# Mutating a minibinder against CyaY

Our target is CyaY, an iron-sulfur cluster assembly protein from Rhodospirillaceae. The binding site spans several strands, the neighboring loops and a short helical segment.

Target sequence: MTMDLSRFNTLADDTIEAIADKVDDLLGDKIDADLQGGILTMTIGGGGGQYVVNKNGPMRQVWLASPVSGAWHFEWDESGHWLSTREPKLALDAILAQELNDRFGVTVAF

Starting minibinder, 87 residues: SAEEYAGLSAEELMRRFEAALAGEASLETAAALGHAWARKIALAYGISPADFDSIFERAKGFVDEDTREVLEDVHLQVKVLYDNLNR

Co-folded model of the target and the binder:
């Protein structure tokens, strides 16, 4: 059954806000994190591209556009993770942590 | 998925994307086709952002509210992916 829209919005908003806060705290000198209208844009300095994280209510999904790995769509898993709808099955936080760690050499955990 | 559509031309992806927007496919399929199309055309360097806007604007009046919301989210993601590939 499709998750309740109100519950989906709460979970997704909390996730996106947590990502924004962590990136500001740990990488604010390298990444401009801007959260407006539920859309998180993380602009990497030096023309390094943008990450965008947003919600899709009708499908109950969180979406990621990555300058490294492209488009990802995630659904909330019963274990408490946003898991990709496509293979490989990866968590949103794991993808971001790995890519940011690879680029900046900083251990980030979301 | 992007892998499923990797062998199709940009023209064929666009045709299938437009058919999906017209209700011939699921919302998930429409999103996947839009992303596959964007990746293909960004690699070809032949399509401007204005062409993305034109395609999405054409579909705007022919779909229900949920489908329109999905299309707006696909449009956003497509533009971000295009900009990232052409930076």
């Amino acid at each position: 059954m499709t998750m309740d829209l109100s519950r989906f919005n709460t979970l997704a908003d909390d996730t996106i806000e947590a990502i924004a806060d962590k990136v500001d705290d740990l990488l604010g000198d390298k990444i401009d994190a801007d959260l407006q209208g539920g859309i998180l844009t993380m602009t990497i300095g030096g023309g390094g591209g943008q990450y965008v994280v947003n919600k899709n209510g009708p499908m109950r999904q969180v979406w990621l556009a990555s300058p490294v790995s492209g488009a990802w769509h995630f659904e909330w898993d019963e274990s408490g993770h946003w898991l990709s709808t496509r293979e490989p099955k990866l968590a949103l936080d794991a993808i971001l942590a790995q890519e940011l760690n690879d680029r900046f050499g900083v251990t980030v955990a979301f | 998925s992007a892998e499923e559509y990797a062998g199709l031309s940009a023209e064929e992806l666009m045709r299938r994307f437009e058919a999906a927007l017209a209700g011939e496919a699921s919302l998930e399929t429409a999103a996947a086709l839009g992303h596959a199309w964007a990746r293909k055309i960004a690699l070809a360097y032949g399509i401007s952002p204005a062409d993305f806007d034109s395609i999405f604007e054409r579909a705007k009046g022919f779909v229900d509210e949920d489908t329109r919301e999905v299309l707006e989210d696909v449009h956003l993601q497509v533009k971000v992916l295009y900009d990232n590939l052409n930076r």

Every verdict on binding here is computed from structures that are themselves predicted, and nothing is measured.

Initially, binder helix 5 lies across the strands around the target's Trp63, with support from helix 3. Each mutant is made from the current lead, the best design so far, and compared with it.

## Q77R

Is Q77R harmful or helpful? Very harmful, the prediction says. Binder Gln77 rests against target Trp63 and hydrogen-bonds to His73 and the Leu64 backbone. With arginine, no reliable complex emerges. The longer, charged side chain probably cannot reproduce the amide's bonding geometry.

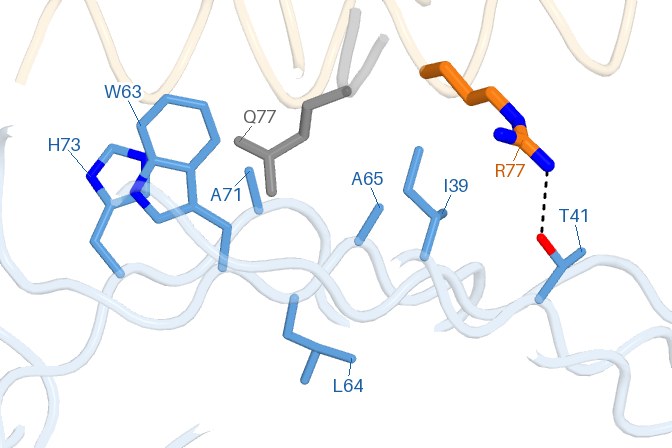
Q77R near target Trp63, Leu64 and His73, with the old side chain gray, the new one orange and target residues blue. Here and below, any dashes link polar atoms that lie close in one sampled model; the text follows the consensus of the predictions, so the two can differ.

## V74I and N84V

Do V74I and N84V weaken predicted binding? Yes, greatly. Binder Val74 touches target Trp63, while Asn84 hydrogen-bonds to the target's Gln50 backbone and meets Pro67. The mutant cannot be placed with confidence. Valine's side chain cannot make that bond, but either mutation could be responsible.

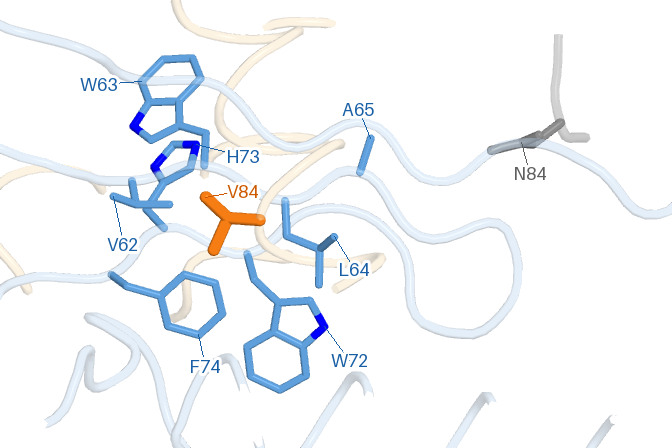
N84V, with the mutant overlaid on the earlier pose and target Trp63, Ala65 and His73 drawn.

## L27I and L76T

Should we consider L27I with L76T a downgrade? Yes, a predicted downgrade. Binder Ile27 sits more firmly against target Met59, but Thr76 only grazes the target's Ile39, where leucine made solid contact. The shorter, more polar side chain may cost more than Ile27 gains.

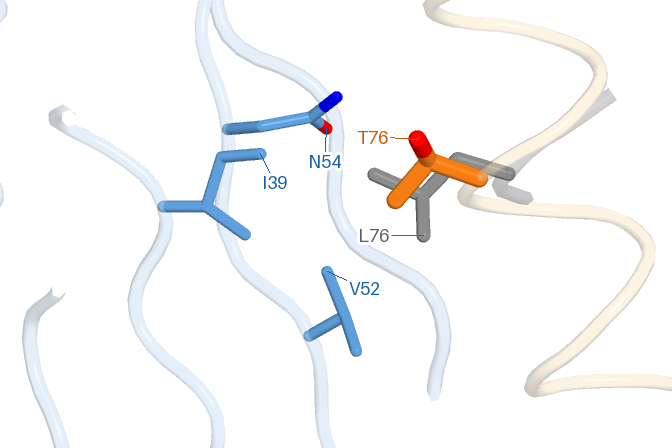
L76T beside target Ile39, Val52 and Asn54.

## V70Y and L76R

What do V70Y and L76R do to the interaction? Nothing notable; it is predicted to hold. Binder Tyr70 keeps target Met59 and trades Pro58 for Asn56 and Trp63, while binder His35 leaves target His73. Arg76 still reaches target Ile39, perhaps because its long hydrocarbon stem stands in for leucine.

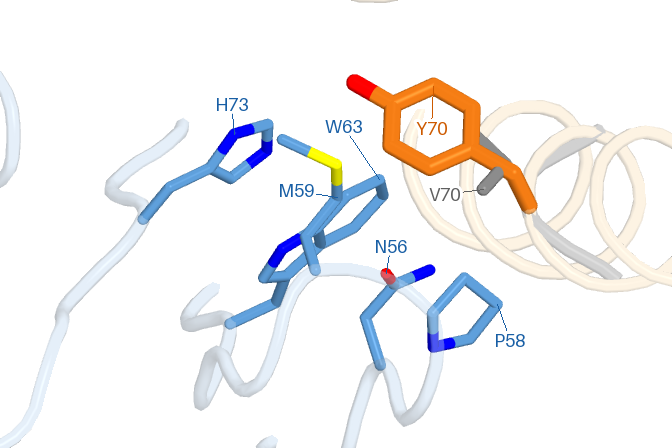
V70Y among target Asn56, Pro58, Met59 and Trp63.

## L76P and L81I

A basic question: what do L76P and L81I do to affinity? They sharply reduce it in the prediction. The binder's leucines contact target Ile39 and Gly70 respectively, and the mutant finds no convincing placement. Proline plausibly disrupts helix 5, although its effect is not isolated.

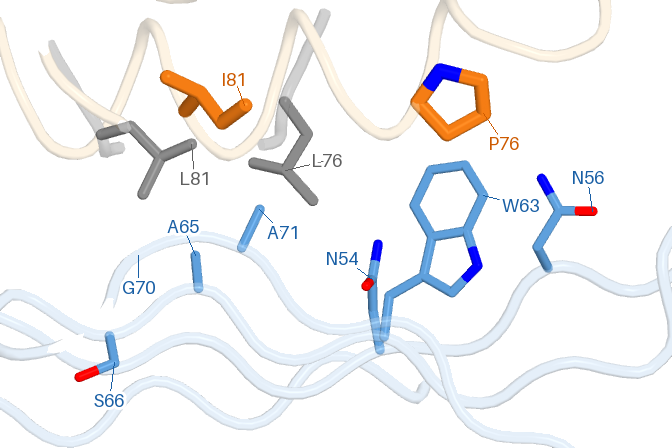
L76P and L81I near target Asn54, Ala65 and Gly70.

## N84I

Does N84I help or harm? It is predicted to do great harm. Isoleucine lacks the amide through which binder Asn84 bonds to the target's Gln50 backbone, and no dependable complex appears. This position seems to need a hydrogen-bonding group, or to dislike branching near the backbone.

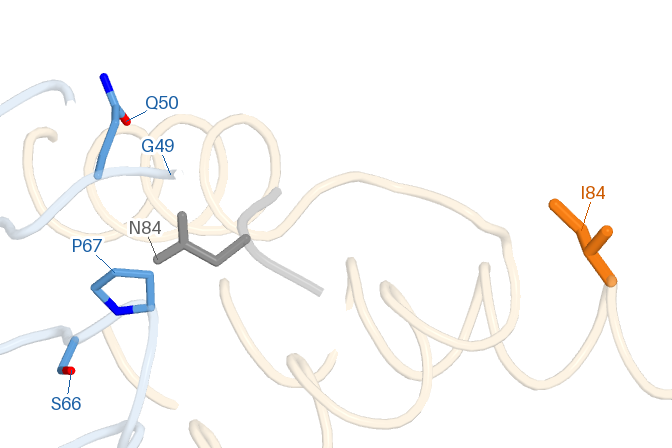
N84I overlaid on the earlier pose, beside target Gln50 and Pro67.

## V74K and L76V

Is binding weaker with V74K and L76V? Yes, computed binding is far weaker. Lysine puts a charge where binder Val74 meets the target's Trp63 ring, and Val76 has less reach toward target Ile39. Either might explain why no trustworthy arrangement results.

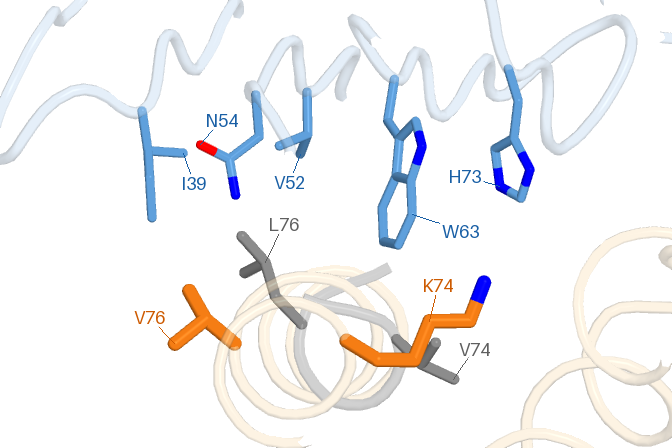
V74K and L76V near target Ile39, Val52 and Trp63.

## D73N and V74I

Is the mutant with D73N and V74I a downgrade? No, a predicted upgrade, and both mutations enter the current lead. Binder Asp73 hydrogen-bonds to target Asn56; Asn73 instead bonds to the target's Asn54 and Lys55 backbone, while touching Asn56 and Trp63. Ile74 stays against target Trp63, and binder His35 loses target His73.

A neutral amide may suit this patch better, or isoleucine may cover the ring more fully. The result also points to N84V as the likelier problem in the earlier pairing with V74I.

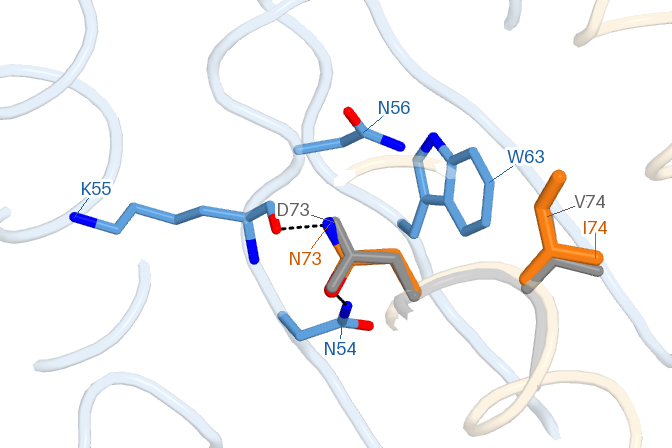
D73N and V74I beside target Asn54, Lys55, Asn56 and Trp63.

## A32G and F62L

Can you say what A32G and F62L do to the interaction? Very little, as modelled. Neither binder position, in helix 3 and a loop respectively, has a lasting target contact before or after.

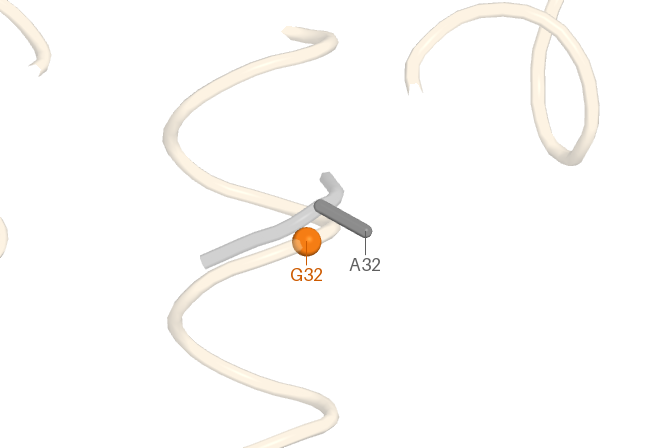
A32G, with no target residue close enough to draw.

## E69R and N73V

What happens to affinity with E69R and N73V? It is expected to stay about level. Binder residue 69 touches target Pro58 with either charge. Val73 keeps target Asn56 and Trp63 but gives up asparagine's hydrogen bonds, and binder Glu28 loses its bond to target Gln61. Those bonds therefore look dispensable, unless Arg69 compensates.

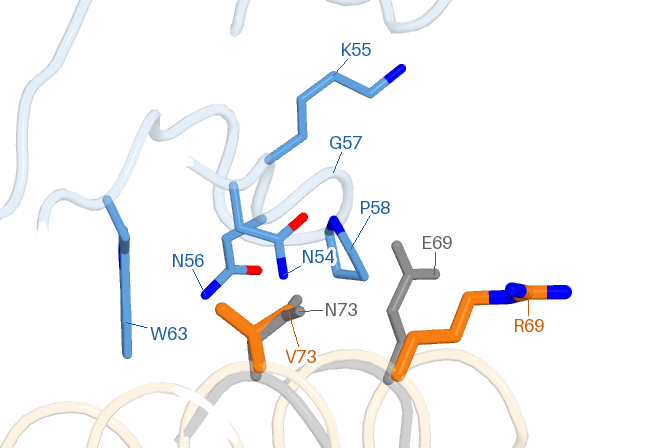
E69R and N73V near target Asn56, Pro58 and Trp63.

## T67V

Is T67V harmful or helpful? Neither, by the prediction. Although binder position 67 belongs to helix 5, neither side chain steadily engages the target.

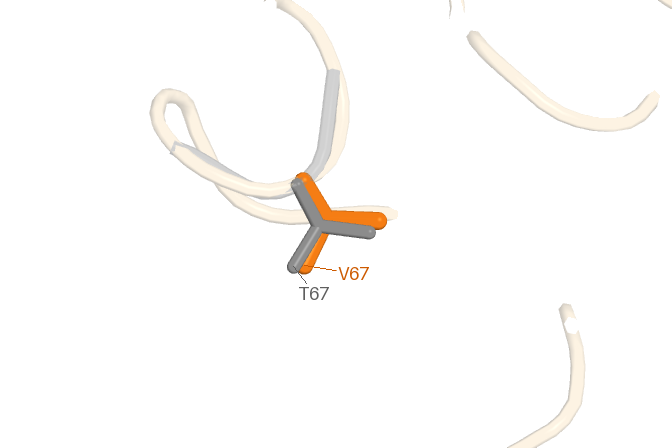
T67V, with no target residue nearby.

## S48D

Does S48D weaken binding? No, it greatly strengthens predicted binding, and joins the current lead. This binder loop residue has no consistent target contact as serine or aspartate. Nearby, however, binder Tyr45 now meets target Gly70, and Ile47 meets the target's Gly70 and Arg86. Binder Glu28 lets go of target Met59, Gln61 and His73.

Aspartate may favor a loop shape that brings a different binder surface into play, though the contacts do not show how.

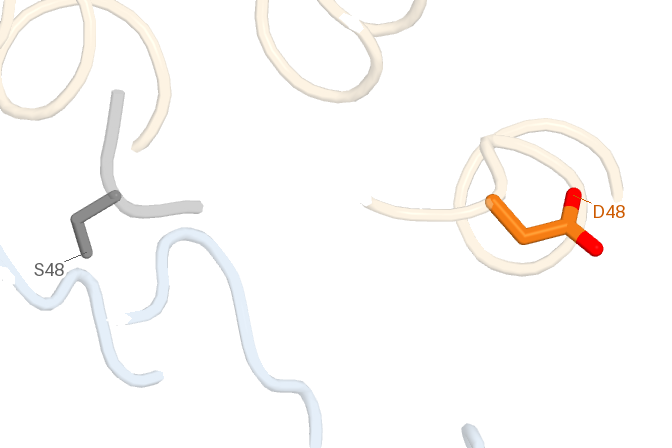
S48D, with the old binder overlaid on the new pose and no target residue nearby.

## D66R

Would you call D66R a downgrade? No, the prediction makes it a lateral move. Both side chains lean on target Pro58, suggesting that charge matters little here. Binder Asn73 loses its bond to target Asn54 at no evident cost.

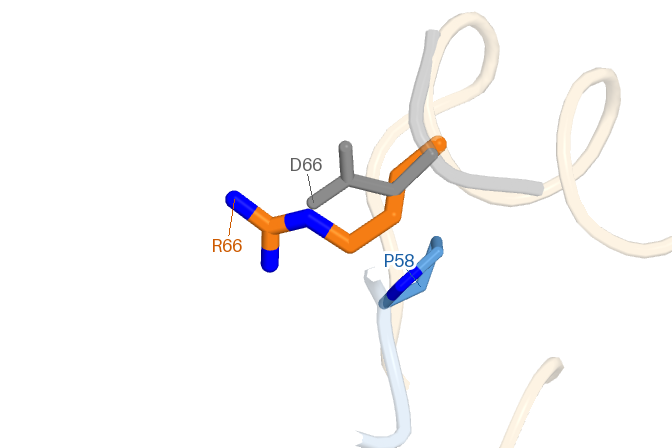
D66R beside target Pro58.

## E72Q

How does E72Q affect the interaction? The modelled interaction holds. Removing this charge from binder helix 5 changes a position that has no regular target partner in either form.

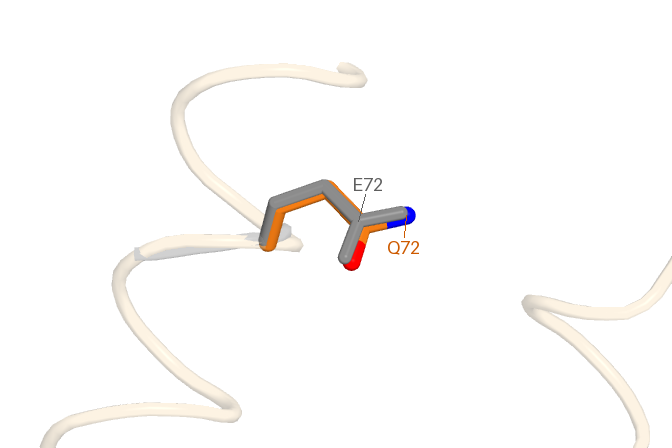
E72Q, with no target residue in drawing range.

## I55L

Forgive the simple question, but what does I55L do to affinity? It leaves predicted affinity about the same. In the current lead, Ile55 on helix 4 contacts target Met59, Trp63 and His73. Leucine retains the first two, which appears sufficient.

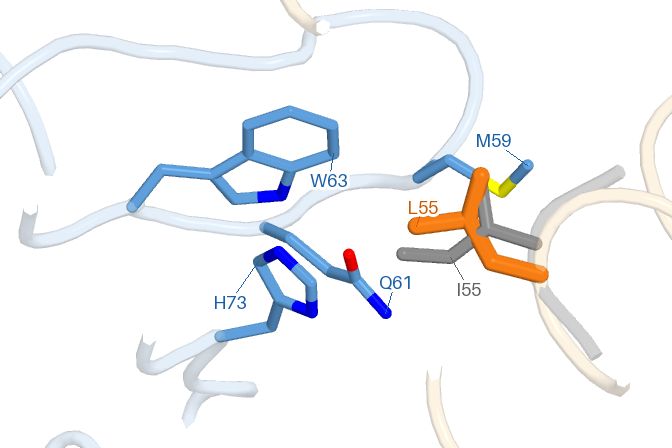
I55L among target Met59, Trp63 and His73.

## I47D

Is I47D a help or a hindrance? A severe hindrance, as computed. Binder Ile47 lies against target Gly70 and Arg86, whereas aspartate holds neither. Binder Tyr45 also leaves Gly70, and binder Asp51 loses hydrogen bonds to target His73 and Thr85. The binder's Glu28 and His35 regain their starting contacts with target Met59 and Ala71, suggesting that the newer arrangement relies on a nonpolar residue at 47.

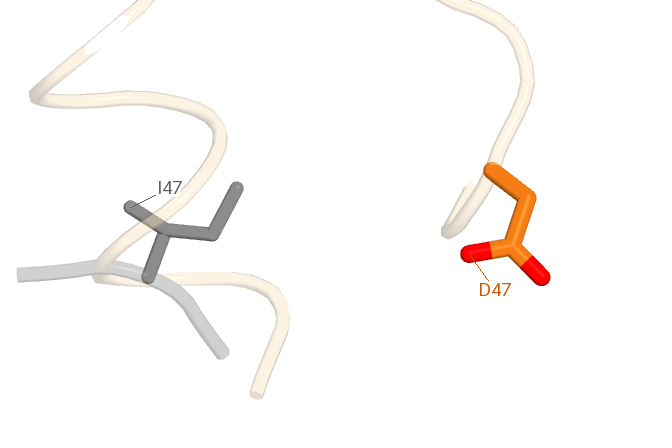
I47D, with the old binder overlaid on the new pose and no target residue nearby.

## Y45V and I55E

Do Y45V and I55E weaken binding? Yes, markedly, in the prediction. Binder Val45 loses tyrosine's contact with target Gly70. Glu55 keeps isoleucine's partners and even adds a hydrogen bond to target His73, but binder Asp51 loses its own bond there and Ile47 disengages. The missing ring, the charge in a nonpolar patch, or both could be responsible.

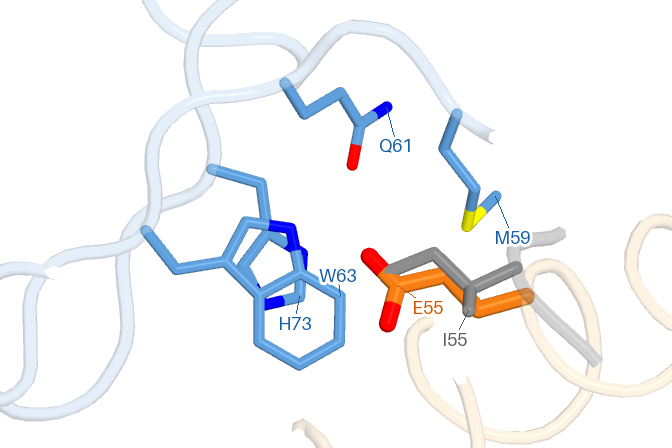
I55E among target Met59, Trp63 and His73.

## F62L

Should F62L alone count as a downgrade from the current lead? Yes, a large predicted one. Binder Phe62 now rests on target Pro58 and Met59, and leucine holds neither. The binder shifts, and its Tyr45 and Ile47 lose their contacts. The same mutation is tolerated alongside A32G in the earlier lead, presumably because Phe62 is not yet part of the interface there.

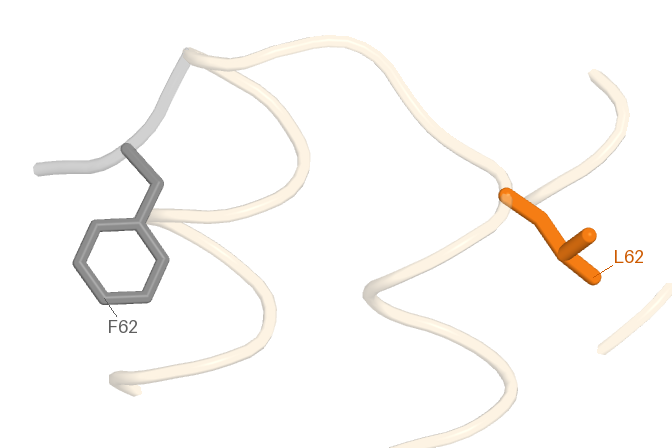
F62L, with the old binder overlaid on the new pose and no target residue nearby.

## What CyaY wants from a binder

The best design carries S48D, D73N and V74I, and is predicted to bind far better than the start, with a confidently modelled interface.

Final sequence: SAEEYAGLSAEELMRRFEAALAGEASLETAAALGHAWARKIALAYGIDPADFDSIFERAKGFVDEDTREVLENIHLQVKVLYDNLNR

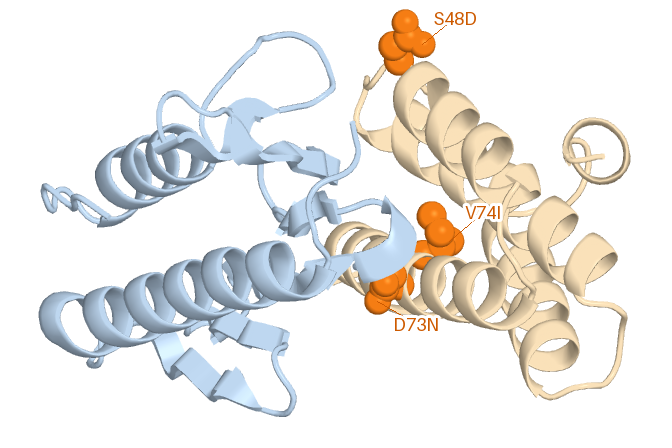
The final complex, with the target pale blue, the binder pale orange and mutated side chains as orange spheres.

Along binder helix 5, the predictions favor amides at 77 and 84 that bond to the target's backbone, a nonpolar residue at 74 against target Trp63, and enough length at 76 to reach target Ile39. Neutral asparagine or valine appears acceptable at 73, while 66 and 69 tolerate either charge.

They also favor aspartate at binder position 48, apparently for indirect reasons, and the broader surface that accompanies it. This places Tyr45 and Ile47 over target Gly70, Asp51 bonding to target His73 and Thr85, an aliphatic residue at 55 against target Met59 and Trp63, and an aromatic ring at 62 over target Pro58 and Met59.

They disfavor arginine at 77, isoleucine at 84, aspartate at 47 and, once Phe62 is engaged, leucine at 62. With less certainty, since the evidence comes from paired mutations, they argue against charge at 55 or 74, a small side chain at 45, and proline or short side chains at 76.